The target was a protein-tyrosine-phosphatase from Acidobacteriota: MKVLFVCSGNICRSPMAAEYFRQRAPGAGLSHVVVGSAGLLGIDDAPASLESVRAMREIGIDLDAHRSTGLTARELRSSDLVVVMTDDHVDEITARFEGSIAELHKLRAFEKGSQPSTVAPDLDDPIGRSESFYQKQIPILSRCVDHLFLYLKYDDRRI

The starting design was a 75-residue minibinder: QDDDEFDDDDGRSDRERMRENLKFLFKYLERFLRRRGRYDERLIREYREYFESPGDYDYARRLLQEYILRLILSQ

Backbone model:
Amino acid sequence: MKVLFVCSGNICRSPMAAEYFRQRAPGAGLSHVVVGSAGLLGIDDAPASLESVRAMREIGIDLDAHRSTGLTARELRSSDLVVVMTDDHVDEITARFEGSIAELHKLRAFEKGSQPSTVAPDLDDPIGRSESFYQKQIPILSRCVDHLFLYLKYDDRRI
Amino acid sequence: QDDDEFDDDDGRSDRERMRENLKFLFKYLERFLRRRGRYDERLIREYREYFESPGDYDYARRLLQEYILRLILSQ
């Protein structure tokens, strides 16, 4: 089972979600799930933003080792679940990558519970926003990933 | 041989993929600059014309990616 988080730059939203997932998945009984992240802009080897590193450190999660990677067709095809941040991301993946994606959801589809909503808000790009904007995103992101853990546990056919 | 793989992904298709990639990158840059109040309509129109038909697509792509990255990291 492989989960892939995707945003535009792979510098803020998707690294935060992926590392939260990686660090907390063992405690949720999901240590066998492989997690990664990638960006639609195709930017490689960039660190996570300083704001993202600081925000995640406040909840005990270290992003210092993160290096960005561009989304490839190979990584997309090898993923069982792809989690994006915005409708624009859904549209771009669908337009750019031919073939079926096994399962695709926006992160905030999990905000209200373990069953993904068919209509959900975007997780807006925090780049260039205030520190308080990042701080407001962390609880949303954490709640969504926690509900995603429950979603994955309820569907034994995935695991 | 590698030539057979190129038939699945012919030269026209590669150029079109590169052009679409450049359009996505440039669209992201425009949105980024508008959100931050740094958008200059005339300057952006001139850059758009270049990036629609650059002489070297790989160079143009890397240049645009690097510029976007610097803007992101300078925040």
């Amino acid at each position: 089972m492989k989960v892939l988080f995707v945003c535009s730059g792979n510098i803020c939203r998707s690294p935060m979600a992926a590392e939260y997932f990686r660090q907390r998945a063992p405690g949720a009984g999901l240590s066998h799930v492989v997690v990664g992240s990638a960006g639609l802009l195709g930017i490689d080897d960039a660190p996570a933003s300083l704001e993202s590193v600081r925000a995640m450190r406040e909840i005990g999660i270290d992003l210092d080792a993160h290096r960005s990677t561009g989304l490839t067709a190979r990584e997309l095809r090898s993923s069982d679940l792809v989690v994006v941040m915005t409708d624009d991301h859904v549209d771009e993946i669908t337009a750019r990558f031919e073939g079926s994606i096994a399962e695709l959801h926006k992160l905030r589809a999990f905000e209200k519970g373990s069953q993904p909503s068919t209509v959900a808000p975007d997780l807006d790009d925090p780049i260039g926003r205030s520190e308080s904007f990042y701080q407001k995103q962390i609880p949303i992101l954490s709640r969504c990933v926690d509900h995603l853990f429950l979603y994955l546990k309820y569907d034994d056919r995935r695991i | 041989q590698d030539d057979d793989e190129f038939d699945d992904d012919d030269g026209r298709s590669d150029r079109e993929r590169m052009r679409e990639n450049l359009k996505f990158l440039f669209k992201y840059l425009e949105r980024f600059l508008r959100r931050r109040g740094r958008y200059d309509e005339r300057l952006i129109r001139e850059y758009r014309e270049y990036f629609e038909s650059p002489g070297d697509y790989d160079y143009a792509r890397r240049l645009l990616q690097e510029y976007i990255l610097r803007l992101i990291l300078s925040q």

The site consisted largely of target loops, which offered hydrophobic side chains (Ile11, Leu40, Leu41, Ile43, Ile127) near the acidic Asp88, Glu92 and Asp125. The binder met it mainly through helix 1, with Phe24, Tyr28 and Phe32, and helix 3, with Gln65, Leu69 and Ile72. Every structure and every effect on binding described here was computed, not measured. Each variant was compared with the baseline, the best design up to that point.

## Variant 1: F24N

The binder was altered by F24N, and its predicted grip on the target loosened. In helix 1, Phe24 had rested against the target's Leu40, Leu41 and Glu92. With asparagine, the binder could not be placed reliably, so the new contacts were unknown. A small polar amide was probably a poor replacement for a ring covering leucines.

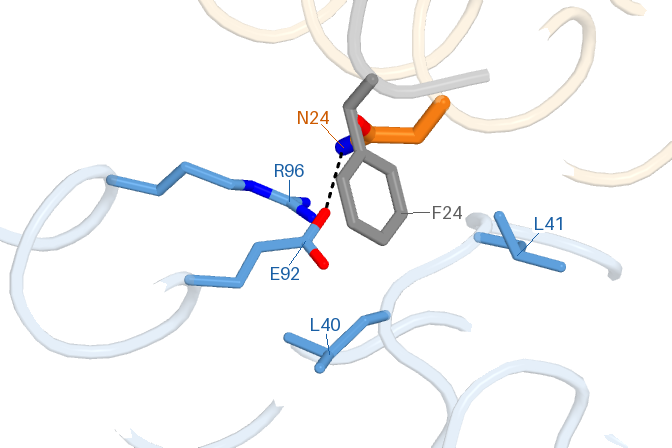
F24N near target Leu40, Leu41, Glu92 and Arg96, with the old side chain gray, the new one orange and target residues blue. Throughout, dashed lines are the polar contacts of just the one model drawn; only those that persist from model to model count as bonds in the text.

## Variant 2: Q75M

Modeled next was Q75M, which appeared to leave binding unaffected. At the binder's C-terminus, glutamine had touched the target's Gly128, and methionine reached Ile127 as well. Elsewhere, binder Arg17 and Asn21 gained hydrogen bonds to target Arg96, and binder Lys27 a salt bridge to target Asp88. These additions brought no clear benefit, and Gln75 stayed.

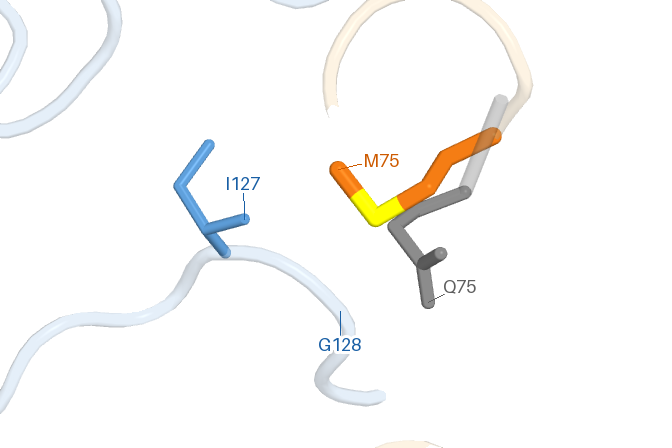
Q75M beside target Ile127 and Gly128.

## Variant 3: Y28I

The predicted outcome of Y28I was a loss of binding. Tyr28, in helix 1, had lain against the target's Ser8 and Leu41 and hydrogen-bonded to Asp125. The variant's placement was too uncertain to interpret. Isoleucine is hydrophobic, but it is shorter and has no side-chain donor, so it presumably could not serve both Leu41 and Asp125.

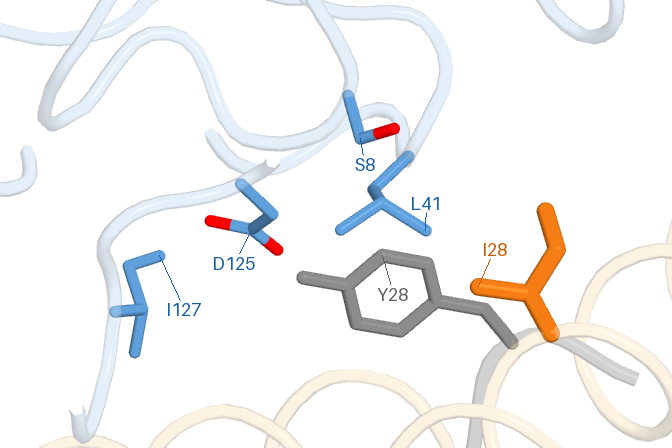
Y28I laid onto the earlier design's pose, with target Ser8, Leu41, Asp125 and Ile127.

## Variant 4: L73F

With L73F adopted, the target was predicted to be held far more tightly. Leu73, in helix 3, had made no consistent contact, whereas phenylalanine settled against the target's Ile11, Ala46 and Pro47. The larger ring probably covered a nonpolar patch that leucine had left unused.

Binder Asn21 and Arg35 also came against target Arg96 and Arg129, respectively, while binder Gln75 left target Gly128. This variant became the baseline.

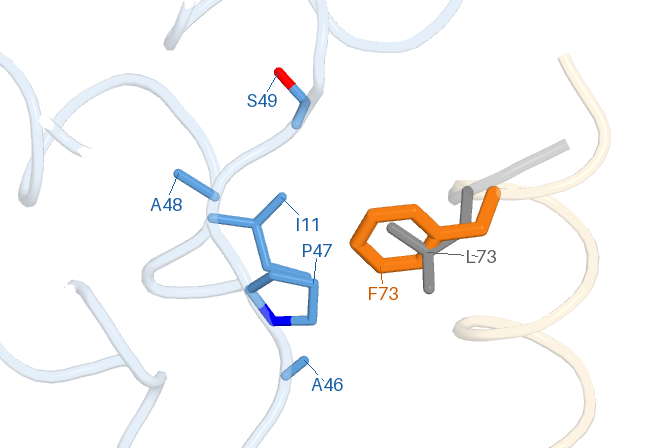
L73F beside target Ile11, Ala46, Pro47, Ala48 and Ser49.

## Variant 5: Q1R

With Q1R, the computed affinity stayed where it was. Neither residue at the binder's N-terminus kept up any contact with the target, so the added positive charge apparently had no partner there. The substitution was not kept.

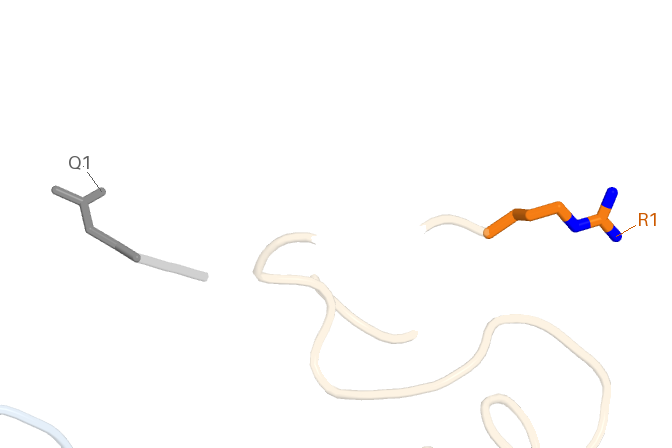
Q1R, with the old binder laid onto the new pose and no target residue close enough to draw.

## Variant 6: R35L

When the binder took on R35L, the modeled result was weaker binding. Arg35, in helix 1, had sat against the target's Arg129, an apparently awkward pairing of like charges, but had also hydrogen-bonded to the backbone of Ile127. Leucine kept the Arg129 contact and removed both the repulsion and the hydrogen bond. That bond was evidently worth more than the repulsion cost, and Arg35 was retained.

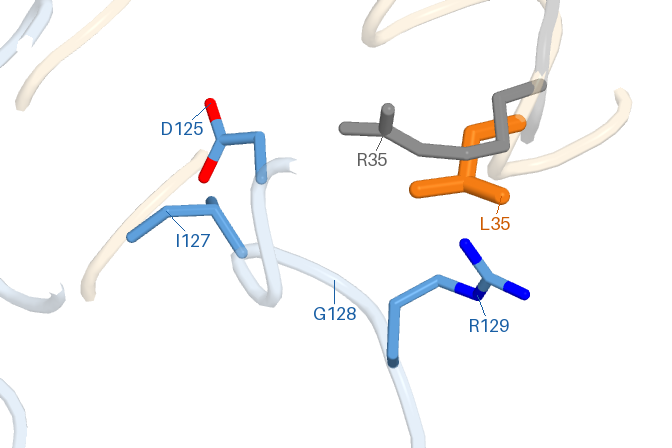
R35L near target Asp125, Ile127, Gly128 and Arg129.

## Variant 7: N21H

The substitution N21H greatly tightened the binder's predicted grip. Asn21, in helix 1, had only leaned on the target's Arg96. Histidine kept that contact, lay against Leu41 and hydrogen-bonded to the backbone of Leu40 and Leu41. An imidazole ring offers a flat face and polar nitrogens together, which probably suited a loop exposing both leucine and backbone.

Binder Asp10, Arg17 and Glu20 also gained contacts with target Glu98, Phe97 and Arg96, respectively. His21 joined Phe73 in the baseline.

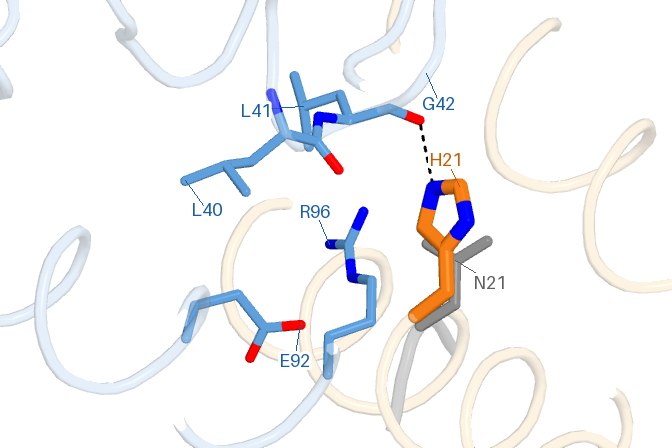
N21H among target Leu40, Leu41, Gly42, Glu92 and Arg96.

## Variant 8: E20H

In the model, E20H appeared to make little difference to binding. Glu20, in helix 1, had rested on the target's Ala95 and Arg96, close to the like-charged Glu92. Histidine preserved the contacts without that repulsion, but binder Asp10 lost its hold on target Phe97 and Glu98. The effects may have offset each other, or both may have been minor. Glu20 stayed.

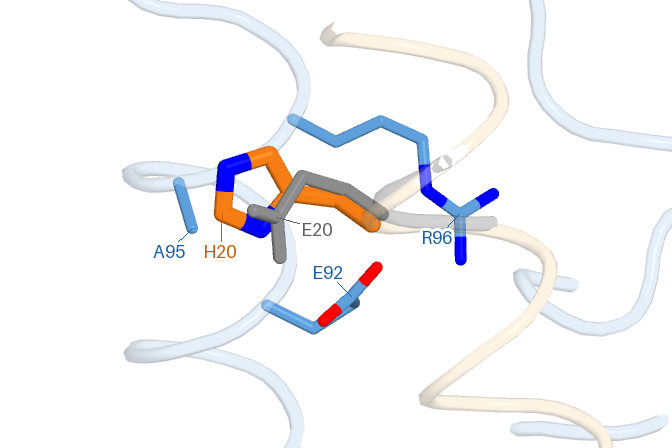
E20H near target Glu92, Ala95 and Arg96.

## Variant 9: R12Y

The computed outcome of R12Y was no real change in binding. In the binder's N-terminal loop, Arg12 had hydrogen-bonded to the backbone of target Ala95 and lain along Arg96 and Glu98. Tyrosine kept the latter contacts but not the bond, and binder Asp10 slipped off target Phe97. This peripheral hydrogen bond seemed dispensable, though tyrosine offered no reason to change the baseline.

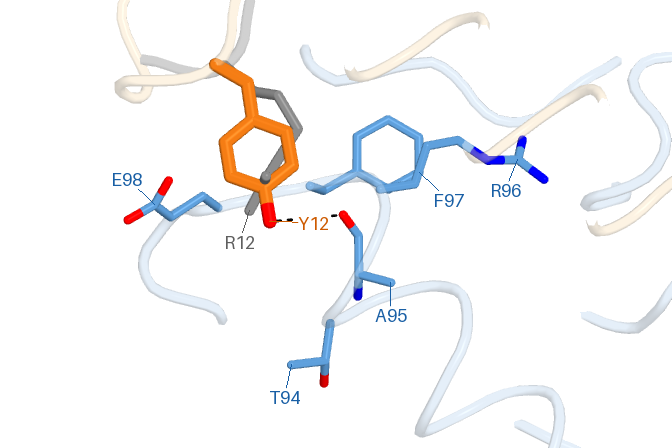
R12Y beside the target stretch from Thr94 to Glu98.

## Variant 10: R36W

Given R36W, the binder was expected to hold the target about equally tightly. Arg36, in helix 1, had only grazed the target's Gly128. Tryptophan made fuller contact, while binder Asp10 lost its contacts with target Phe97 and Glu98. Glycine has no side chain to bury, which may explain why a large ring gained so little. The substitution was set aside.

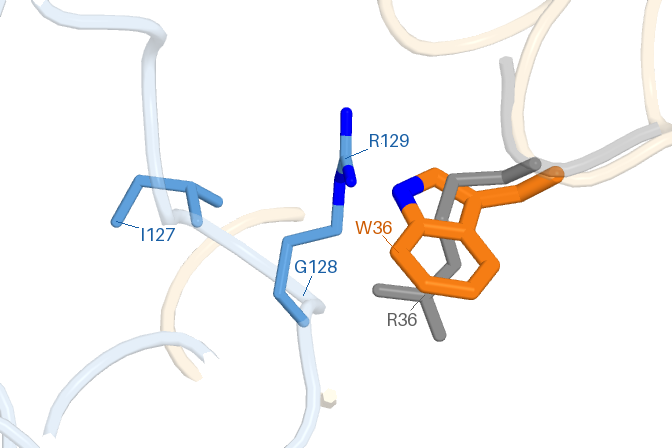
R36W near target Ile127, Gly128 and Arg129.

## Variant 11: D9E

Under D9E, the predicted affinity held steady. Asp9, in the N-terminal loop, had brushed the target's Arg77, and glutamate made no lasting contact. Lengthening the acid therefore produced no salt bridge, and Asp9 remained.

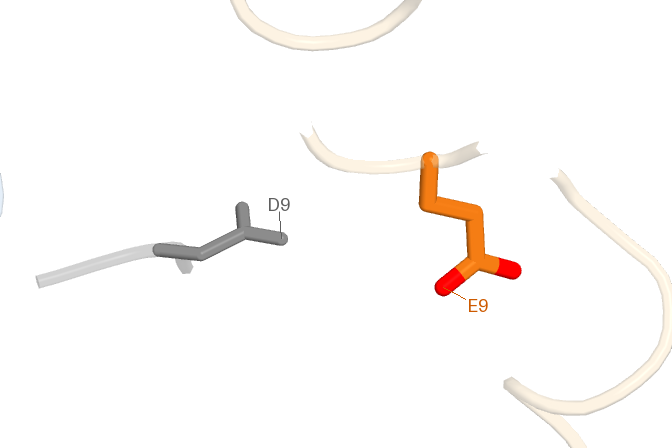
D9E, with the old binder laid onto the new pose and no target residue near enough to show.

## Variant 12: Y28W

Giving the binder Y28W resulted in essentially no change in modeled binding. Like tyrosine, tryptophan lay against the target's Leu41 and hydrogen-bonded to Asp125, though it traded Ser8 for Ile127. Binder Asp10 lost its contact with target Phe97 and its bond to Glu98. Set beside Y28I, this suggested that position 28 suited a large aromatic ring carrying a donor. Tyr28 was kept.

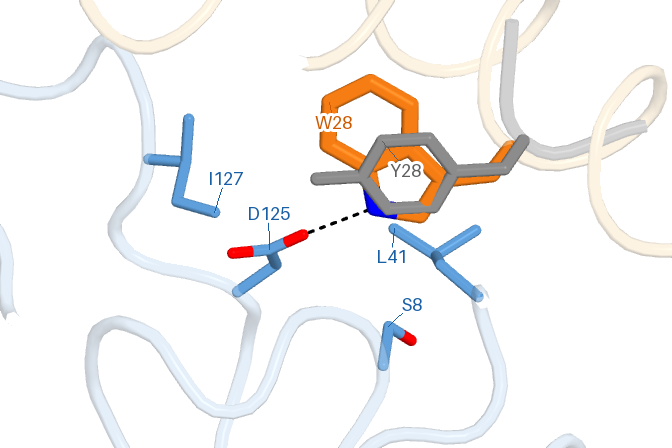
Y28W among target Ser8, Leu41, Asp125 and Ile127.

## Variant 13: F24Y

The binder was altered by F24Y, and its computed grip stayed much as it was. Tyrosine reproduced phenylalanine's contacts with the target's Ser8, Leu40, Leu41 and Glu92 and added a hydrogen bond to Ser8. A hydroxyl must give up water to form such a bond, which may have cancelled the gain. Together with F24N, this pointed to the ring as the useful feature. Phe24 stayed.

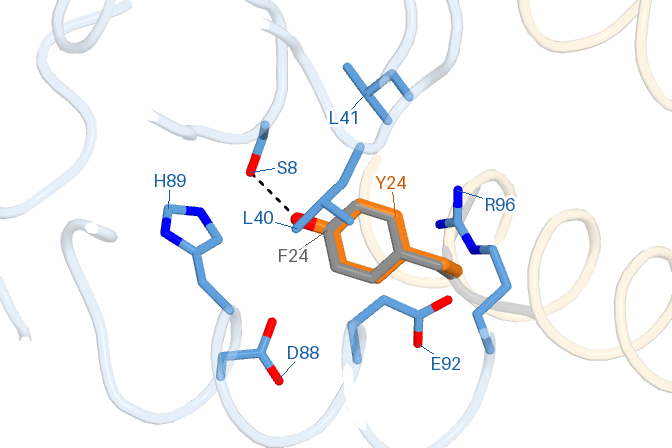
F24Y surrounded by target Ser8, Leu40, Leu41, Asp88, His89, Glu92 and Arg96.

## Variant 14: R36I

Modeling R36I indicated enhanced binding to the target. Isoleucine, like arginine, only skimmed the target's Gly128, so its own contacts did not explain the gain. The neighboring binder Arg35 newly rested against target Asp125, suggesting an indirect effect. Removal of the positive charge was unlikely to be the whole reason, since tryptophan had removed it too. Ile36 entered the baseline.

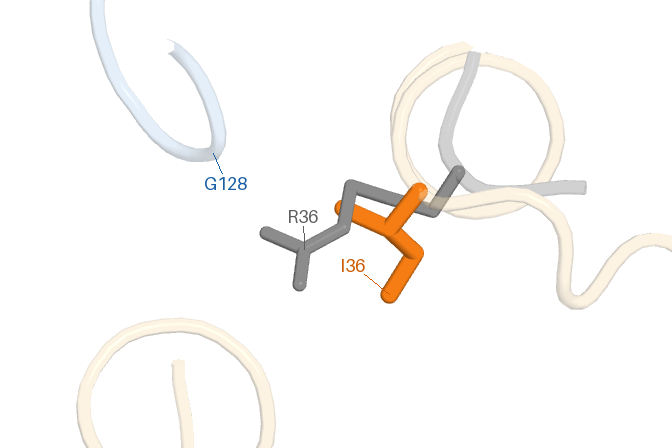
R36I next to target Gly128.

## Variant 15: Y28S

The outcome of Y28S was a predicted loss of binding. Serine scarcely reached the target's Leu41, and tyrosine's contact with Ser8 and hydrogen bond to Asp125 were gone. A hydroxyl alone seemed insufficient without a ring to cover the leucine and carry the donor out to the aspartate. Tyr28 was retained.

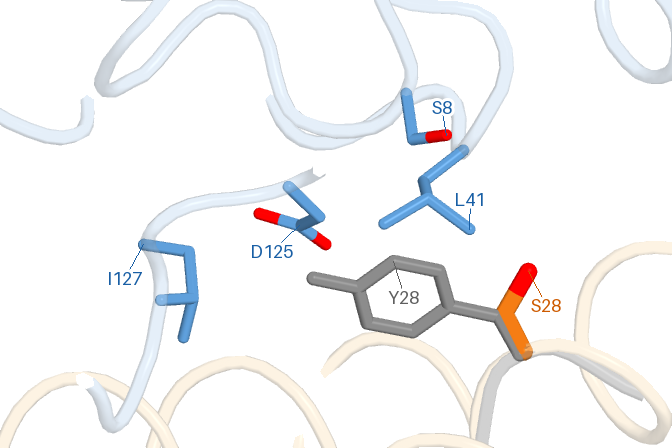
Y28S with target Ser8, Leu41, Asp125 and Ile127.

## Variant 16: D8Y

With D8Y in place, the target was predicted to be held about as tightly as before. Asp8, in the N-terminal loop, had made glancing contact with the target's Ala73. Tyrosine lay against Arg74 instead, and binder Arg17 gained a hydrogen bond to the backbone of target Arg96. As elsewhere in this loop, altered contacts seemed to matter little, and Asp8 stayed.

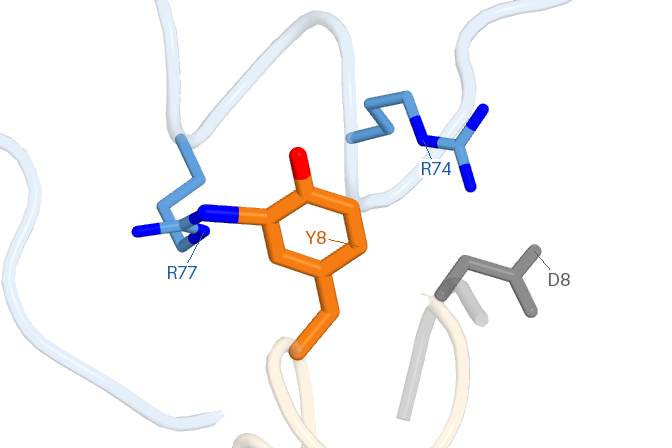
D8Y near target Arg74 and Arg77, with the old binder laid onto the new pose.

## The final design

The best design combined L73F, N21H and R36I. Its interface was modeled with confidence, and it was predicted to bind far better than the starting design.

Its sequence was: QDDDEFDDDDGRSDRERMREHLKFLFKYLERFLRRIGRYDERLIREYREYFESPGDYDYARRLLQEYILRLIFSQ

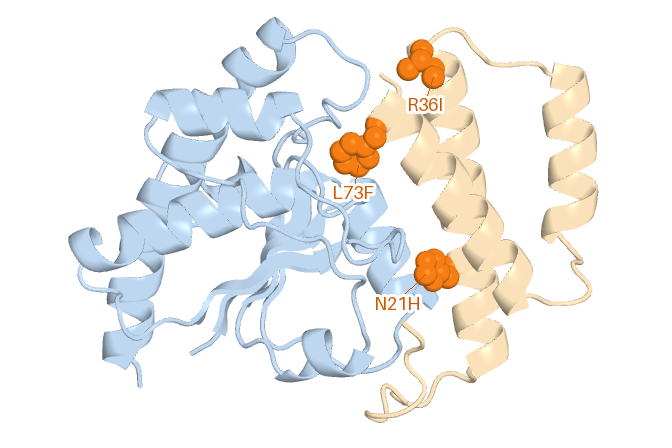
The final complex, with the target pale blue, the binder pale orange and the side chains that differ from the start as orange spheres.

## What the target wanted

The predictions favored rings around the target's Leu40 and Leu41: histidine at binder position 21 to bond with the backbone, phenylalanine or tyrosine at 24, and tyrosine or tryptophan at 28 to reach Asp125. They also favored phenylalanine at 73, over target Ile11 and Pro47. Arginine was preferred to leucine at 35, where it finally bonded to both target Asp125 and the Ile127 backbone. Isoleucine was preferred at 36, for unclear reasons.

Other binder positions supported the modeled interface but were never varied. Leu25, Phe32, Ile68, Leu69 and Ile72 supplied hydrophobic contacts, Arg31 paired with target Asp88, and Gln65 bonded to the backbone of target Leu41 and Gly42.

The predictions argued against smaller, nonaromatic side chains at 24 and 28, and against giving up Arg35's hydrogen bonding merely to relieve a like-charge contact. They offered no clear reward for the substitutions tried at position 20, in the N-terminal loop or at the chain ends, even when new contacts appeared.